Designing a nanobody against PAX-interacting protein 1

The target is PAX-interacting protein 1 from Lepeophtheirus salmonis.

Target sequence: MYLILQGKTFYITPETPPSWKKIKSIVELAGGEVENNRRKDLKQIKELNKPGCDPQYIIITCEPDLHLVTDVLKAKIGVYNAEFVLSAVMKNKMDFDLSRSITTV

Starting nanobody, numbered sequentially along the chain: QVQLQESGGGLVQAGGSLRLSCAASGRTFNIAQMGWYRQAPGKERELVATITEGGVEKYADSVRGRFTIARDNAKNTVYLQMNSLNPEDTAVYYCNAIQKRGGRYTGNSYWGQGTQVTVSS

Co-folded model of the target and the binder:
Amino acid sequence: MYLILQGKTFYITPETPPSWKKIKSIVELAGGEVENNRRKDLKQIKELNKPGCDPQYIIITCEPDLHLVTDVLKAKIGVYNAEFVLSAVMKNKMDFDLSRSITTV
Amino acid sequence: QVQLQESGGGLVQAGGSLRLSCAASGRTFNIAQMGWYRQAPGKERELVATITEGGVEKYADSVRGRFTIARDNAKNTVYLQMNSLNPEDTAVYYCNAIQKRGGRYTGNSYWGQGTQVTVSS
């Protein structure tokens, strides 16, 4: 059986609702790996999250924590709120990639 | 696309006050956070203060109690009231706005050109 988040690595910022621990548990149950510390090497993250491919390294954050990820946002790396990721788990369907759909516009 | 226009910078004597403003224009829906960052010569850009659409404020320790961030959601404008200024506050101050689109923040972070604040002794 293939889990919807298998092969994906997540970082979750501290104040992300409903709680860091609950989000970590849901992500892990769906097959994802959660790291306690954000990776600092933006080149490494960009290699994992190539344009046109599903992201392999995902940051989950919230509005009070957005100051913690401005460098990642500048690098255009995948950064989402928890509702986006949890909704995808509930639907058993992930669509992270708006850029893949752009090729036909 | 969101454009940010900063104003209110200038030269002020130590102990004085300034008020910075930053207005967002363009496609300004769902601006989740606005904030101020600053960069002194030879130093990295650092957080000064942020405020969410819901009014949650954060401050750097060095400005807590002296600076106040405020936001007018209807005008998509953020303000930074700077009191009790000292020469260490001298820097270029940058406005930042971050939009949320369908649960995504990527590609939706915008920066102003910066406004110079100079505090003389």

All structures and binding outcomes here are predicted rather than measured.

Problem: What would you expect tyrosine in place of the binder's Arg104 and histidine in place of Tyr105 to do to binding?

Solution: Greatly weaken it, by prediction. In the starting baseline, these CDR3 residues cover target Tyr80, with Arg104 also reaching target Phe84 and Leu98, and Tyr105 reaching target Leu66 and Val79. Smaller, more polar histidine may cover this surface poorly, but the mutant yields no reliable structure to check.

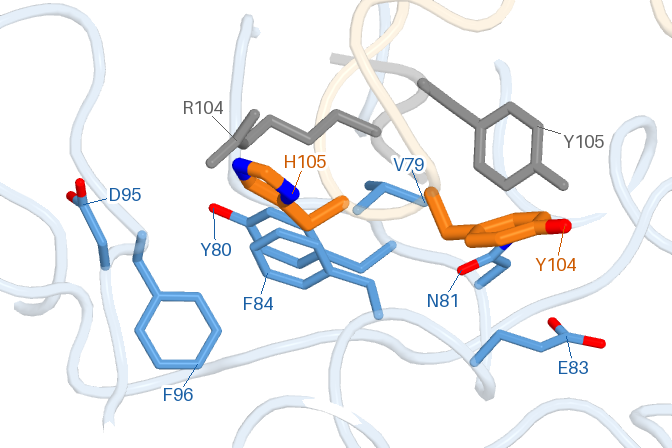
Tyr104 and His105 laid onto the baseline pose near target Tyr80, with old side chains gray, new ones orange and target residues blue. These views use one predicted model apiece and draw its polar contacts as dashes; only those that persist from model to model count as bonds in the text.

Problem: Is tyrosine in place of the binder's Val56, with arginine in place of Lys100, enhancing, neutral or detrimental for affinity?

Solution: Neutral in the model, so the baseline stays. Tyrosine rests on target Pro64 as valine does, and arginine keeps the positive charge that pairs with target Glu63. Binder Lys58 loses its salt bridge to target Glu15 without evident net cost.

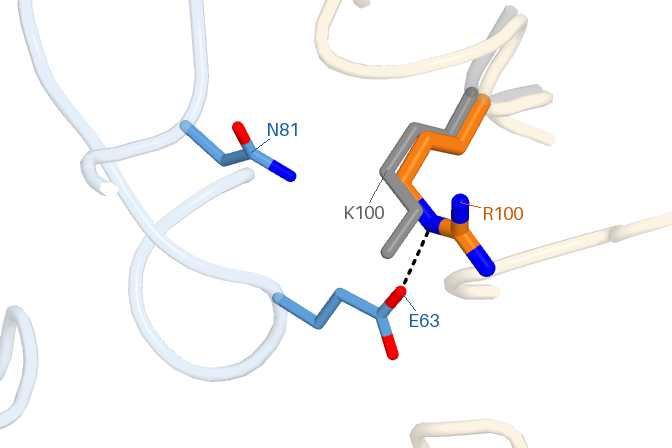
Arginine in place of Lys100, with target Glu63 and Asn81.

Problem: Does the binder bind better with tryptophan in place of Thr50 and histidine in place of Arg104?

Solution: No, it is predicted to bind far worse. Bulky tryptophan may not fit where CDR2's Thr50 only grazes target His67, or histidine may lack arginine's reach toward target Phe84 and Leu98. The mutant cannot be placed reliably enough to tell.

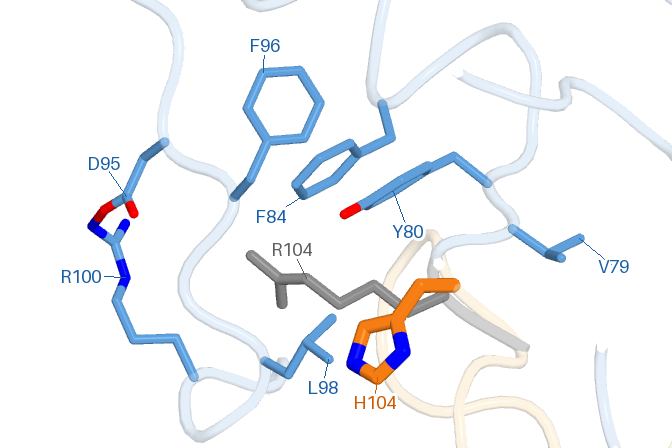
Histidine in place of Arg104, with target Tyr80, Phe84 and Leu98.

Problem: How might serine in place of the binder's Ala32 and asparagine in place of Ile98 affect binding?

Solution: They are expected to weaken it sharply. In the baseline, CDR1's Ala32 meets target Glu63, and CDR3's Ile98 lies against target Leu66 and Leu73. Polar asparagine probably suits those leucines poorly, though the mutant's placement is uncertain and serine may contribute.

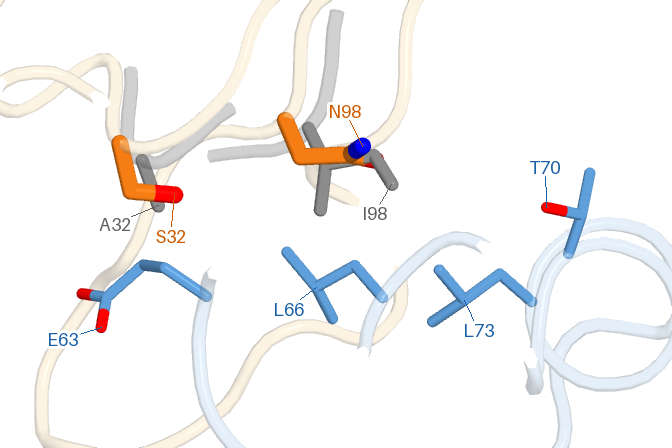
Binder substitutions Ser32 and Asn98, with target Glu63, Leu66 and Leu73.

Problem: Classify leucine in place of the binder's Gln99 and tyrosine in place of Gly103: enhancing, neutral or detrimental?

Solution: Enhancing, by prediction, and both enter the baseline. Tyr103 keeps glycine's backbone hydrogen bond to target Asn81, spreads over target Glu83, Phe84, Leu98 and Ile102, and hydrogen-bonds to target Ser87. This added surface plausibly outweighs the lost salt bridge between binder Lys100 and target Glu63. Position 99 makes no lasting contact either way, but could help indirectly.

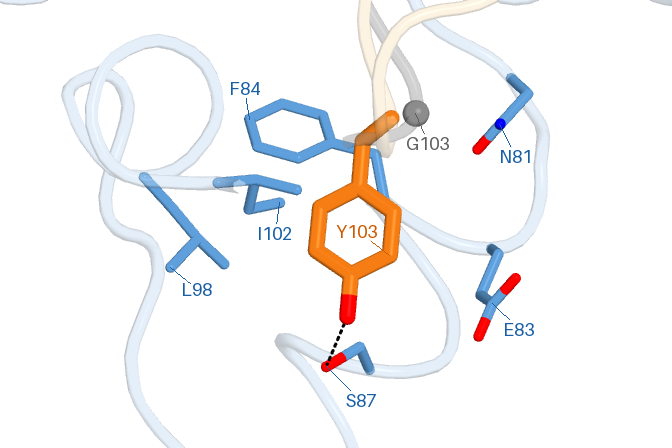
Tyrosine in place of Gly103, with target Asn81, Phe84 and Ser87.

Problem: Does the binder bind better with alanine in place of Gly102 and tryptophan in place of Tyr103?

Solution: No, worse in the model. Ala102 loses glycine's backbone hydrogen bond to target Asn81. Trp103 still meets target Phe84 and Leu98 and adds target Tyr80, but gives up target Glu83, Ser87 and Ile102. Tyrosine's shape may fit better, or the loop may need glycine's flexibility.

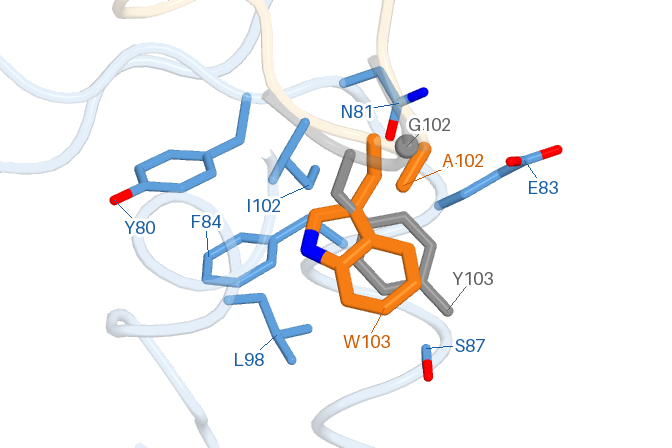
Binder substitutions Ala102 and Trp103, with target Asn81, Phe84 and Ser87.

Problem: What would you expect from tyrosine in place of the binder's Ala32 and threonine in place of Gly102?

Solution: Much weaker predicted binding. Thr102 keeps the backbone bond to target Asn81, but Tyr32 loses alanine's contact with target Glu63. The binder shifts, and its Gln33 leaves target Leu66. Perhaps one of the larger side chains cannot fit the original arrangement.

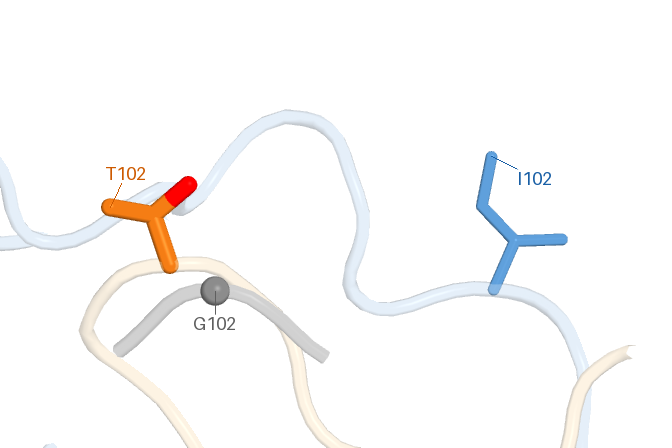
Threonine in place of Gly102, with target Ile102.

Problem: Is leucine in place of the binder's Ile98, with serine in place of Thr106, enhancing, neutral or detrimental?

Solution: Strongly detrimental, as computed, with no dependable complex. In the baseline, Ile98 meets target Leu66 and Leu73, while Thr106 touches target Lys76 and hydrogen-bonds to the target backbone at Ile77 and Val79. Both substitutions remove a branch next to the backbone, which may help shape CDR3.

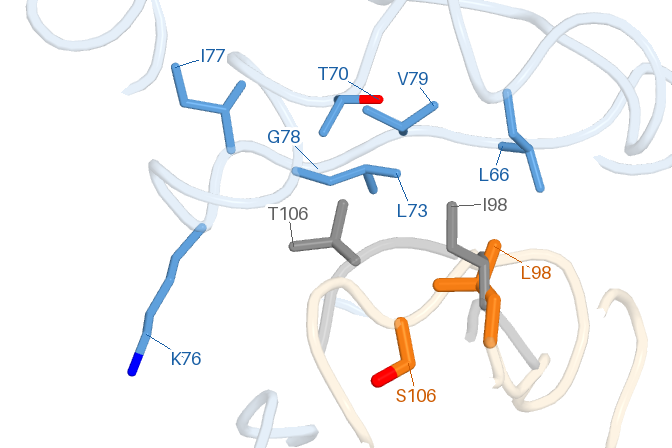
Binder substitutions Leu98 and Ser106, with target Leu66, Leu73 and Ile77.

Problem: Does the binder bind better with methionine in place of both Arg104 and Gly107?

Solution: Yes, better by prediction, and both join the baseline. Met104 gives up arginine's hydrogen bonds to target Tyr80 and Ser99 but lies against both residues. Met107 reaches target Leu73 and Lys74, where glycine has no stable contact. Flexible, nonpolar side chains may mould well to these patches, though their separate contributions are unknown.

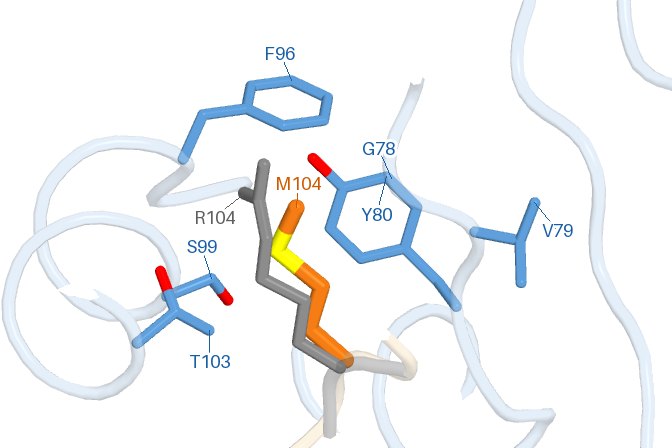
Methionine in place of Arg104, with target Tyr80 and Ser99.

Problem: What might proline in place of the binder's Ala32 and tryptophan in place of Thr52 do to binding?

Solution: Weaken it greatly, in the model. Both positions keep touching target Glu63, while Pro32 adds target Leu66 and Trp52 adds target Pro64. Binder Lys100 even regains its salt bridge. These contacts do not explain the loss.

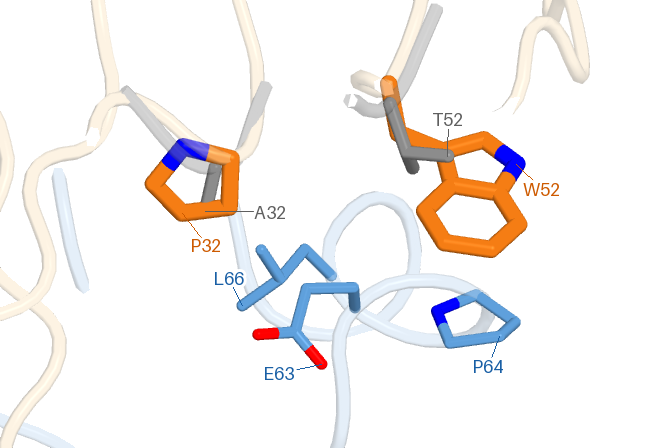
Binder substitutions Pro32 and Trp52, with target Glu63, Pro64 and Leu66.

Problem: Classify lysine in place of the binder's Tyr105 and tyrosine in place of Thr106: enhancing, neutral or detrimental?

Solution: Predicted to be highly detrimental. Lys105 retains only target Tyr80. The binder shifts, and position 106, previously just brushing target Leu73, takes over the contacts with target Thr61 and Leu66 and the backbone bond to target Val79. This suggests a site that prefers a ring to a charge, although supplying it from next door does not compensate.

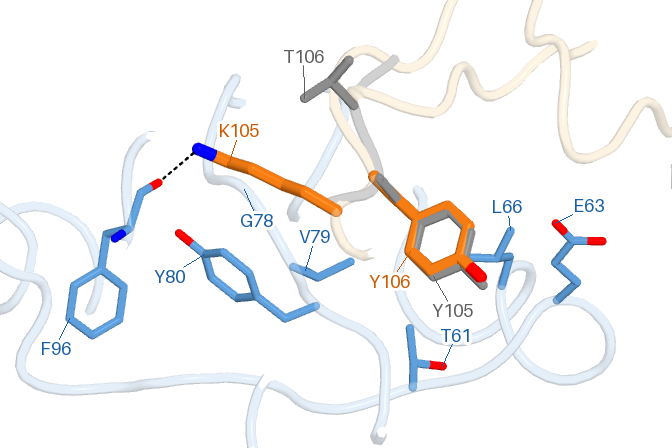
Binder substitutions Lys105 and Tyr106, with target Thr61, Leu66, Val79 and Tyr80.

Problem: Does the binder bind better with valine in place of Lys58 and phenylalanine in place of Met104?

Solution: No, far worse as modelled. Val58 still meets target His67, and Phe104 adds target Phe84, Leu98 and Ile102. However, the binder moves, and its framework Tyr37 leaves target Thr70. Accommodating the rigid ring may compromise the fit elsewhere, though valine could also be responsible.

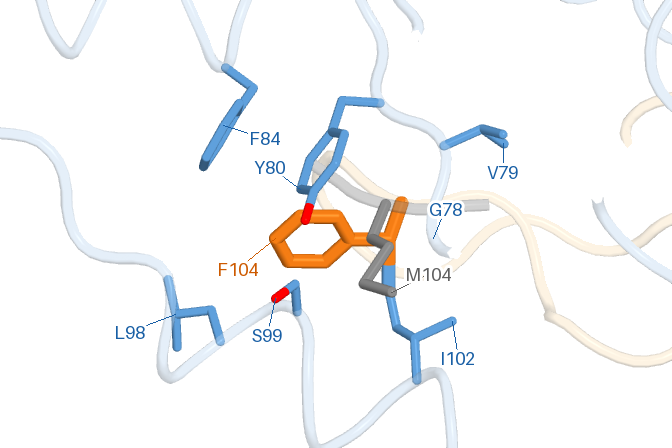
Phenylalanine in place of Met104, with target Tyr80, Phe84 and Leu98.

Problem: What would you expect from isoleucine in place of the binder's Arg27 and serine in place of Met104?

Solution: A large drop in predicted binding, with no trustworthy complex. Small, polar serine probably cannot replace methionine against target Tyr80 and Ser99. Arg27 in CDR1 has no regular target contact, but could matter indirectly.

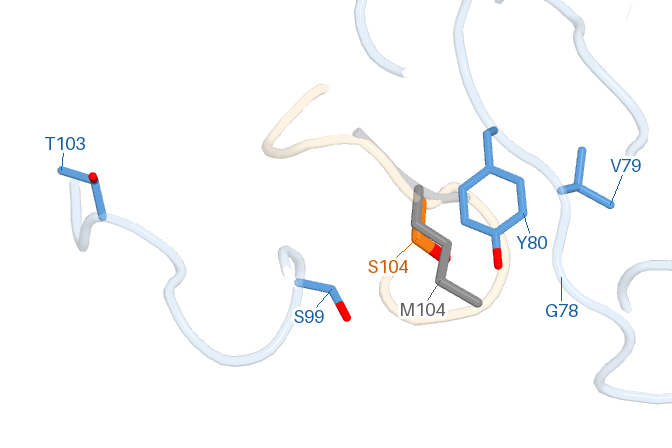
Serine in place of Met104, with target Tyr80 and Ser99.

Problem: Is histidine in place of the binder's Lys58, with arginine in place of Lys100, enhancing, neutral or detrimental?

Solution: Enhancing, as computed, and this mutant becomes the baseline. His58 meets target His67 as lysine does, while position 100 trades a glancing contact with target Asn81 for one with target Glu63. A ring may suit the target histidine, but the contacts leave the gain largely unexplained.

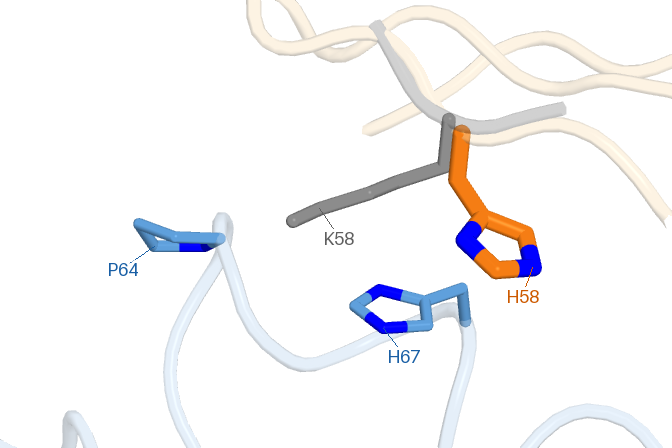
Histidine in place of Lys58, with target Pro64 and His67.

Problem: Does the binder bind better with histidine in place of Tyr105 and serine in place of Thr106?

Solution: No, far worse by prediction, and its placement is unresolved. Baseline Tyr105 nestles among target Thr61, Cys62, Leu66, Val79, Tyr80 and Asn81, whereas Thr106 only skims target Leu73. Losing the tyrosine seems the likelier cause, although each substitution also appears in an earlier unfavorable mutant.

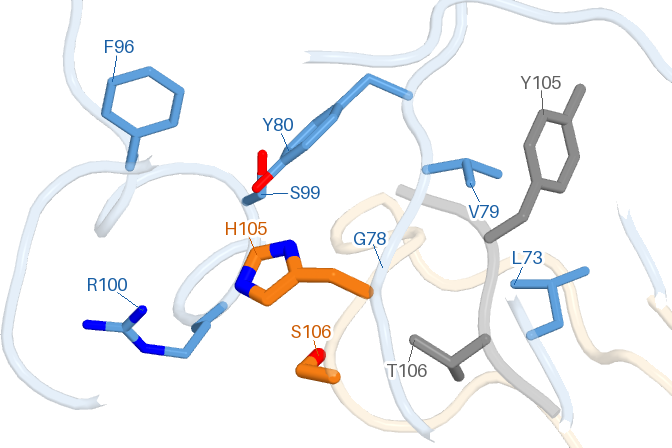
His105 and Ser106 laid onto the baseline pose, with target Leu73, Val79 and Tyr80.

Problem: How might leucine in place of the binder's Tyr103 and phenylalanine in place of Met107 affect binding?

Solution: They are expected to weaken it severely. Leu103 loses tyrosine's hold on target Asn81, Glu83, Phe84 and Ile102. The binder repositions, with Phe107 against target Thr61, Leu66 and Val79, the baseline partners of binder Tyr105. A lost anchor and a competing ring may both contribute.

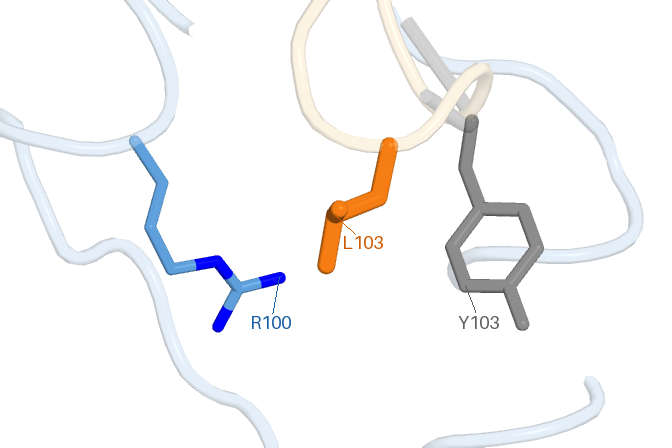
Leucine in place of Tyr103, with the baseline binder laid onto the new pose and target Arg100 drawn.

The best design, predicted to bind far better than the start, carries His58, Leu99, Arg100, Tyr103, Met104 and Met107: QVQLQESGGGLVQAGGSLRLSCAASGRTFNIAQMGWYRQAPGKERELVATITEGGVEHYADSVRGRFTIARDNAKNTVYLQMNSLNPEDTAVYYCNAILRRGYMYTMNSYWGQGTQVTVSS

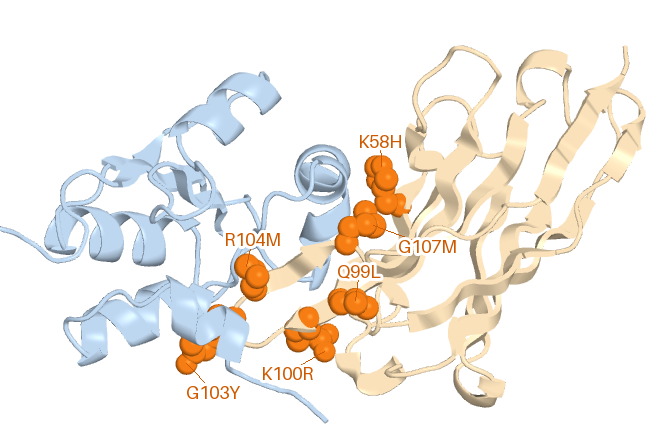
The final complex, with the target pale blue, the binder pale orange and substituted side chains as orange spheres.

The predictions favor an interface carried by CDR3, with tyrosines at 103 and 105 whose backbones hydrogen-bond to target Asn81 and Val79. Around them, they favor nonpolar binder side chains: Ile98 against target Leu66 and Leu73, Met104 against target Tyr80, and Met107 against target Leu73 and Lys74. In CDR2, they favor His58 beside target His67.

They disfavor replacing either tyrosine, enlarging binder Ala32 or Gly102, changing Ile98 or Thr106, and putting a ring or serine at 104. Extra contacts alone do not ensure better predicted binding, particularly when the binder shifts. Since every mutant pairs two substitutions, these preferences for individual positions remain inferences.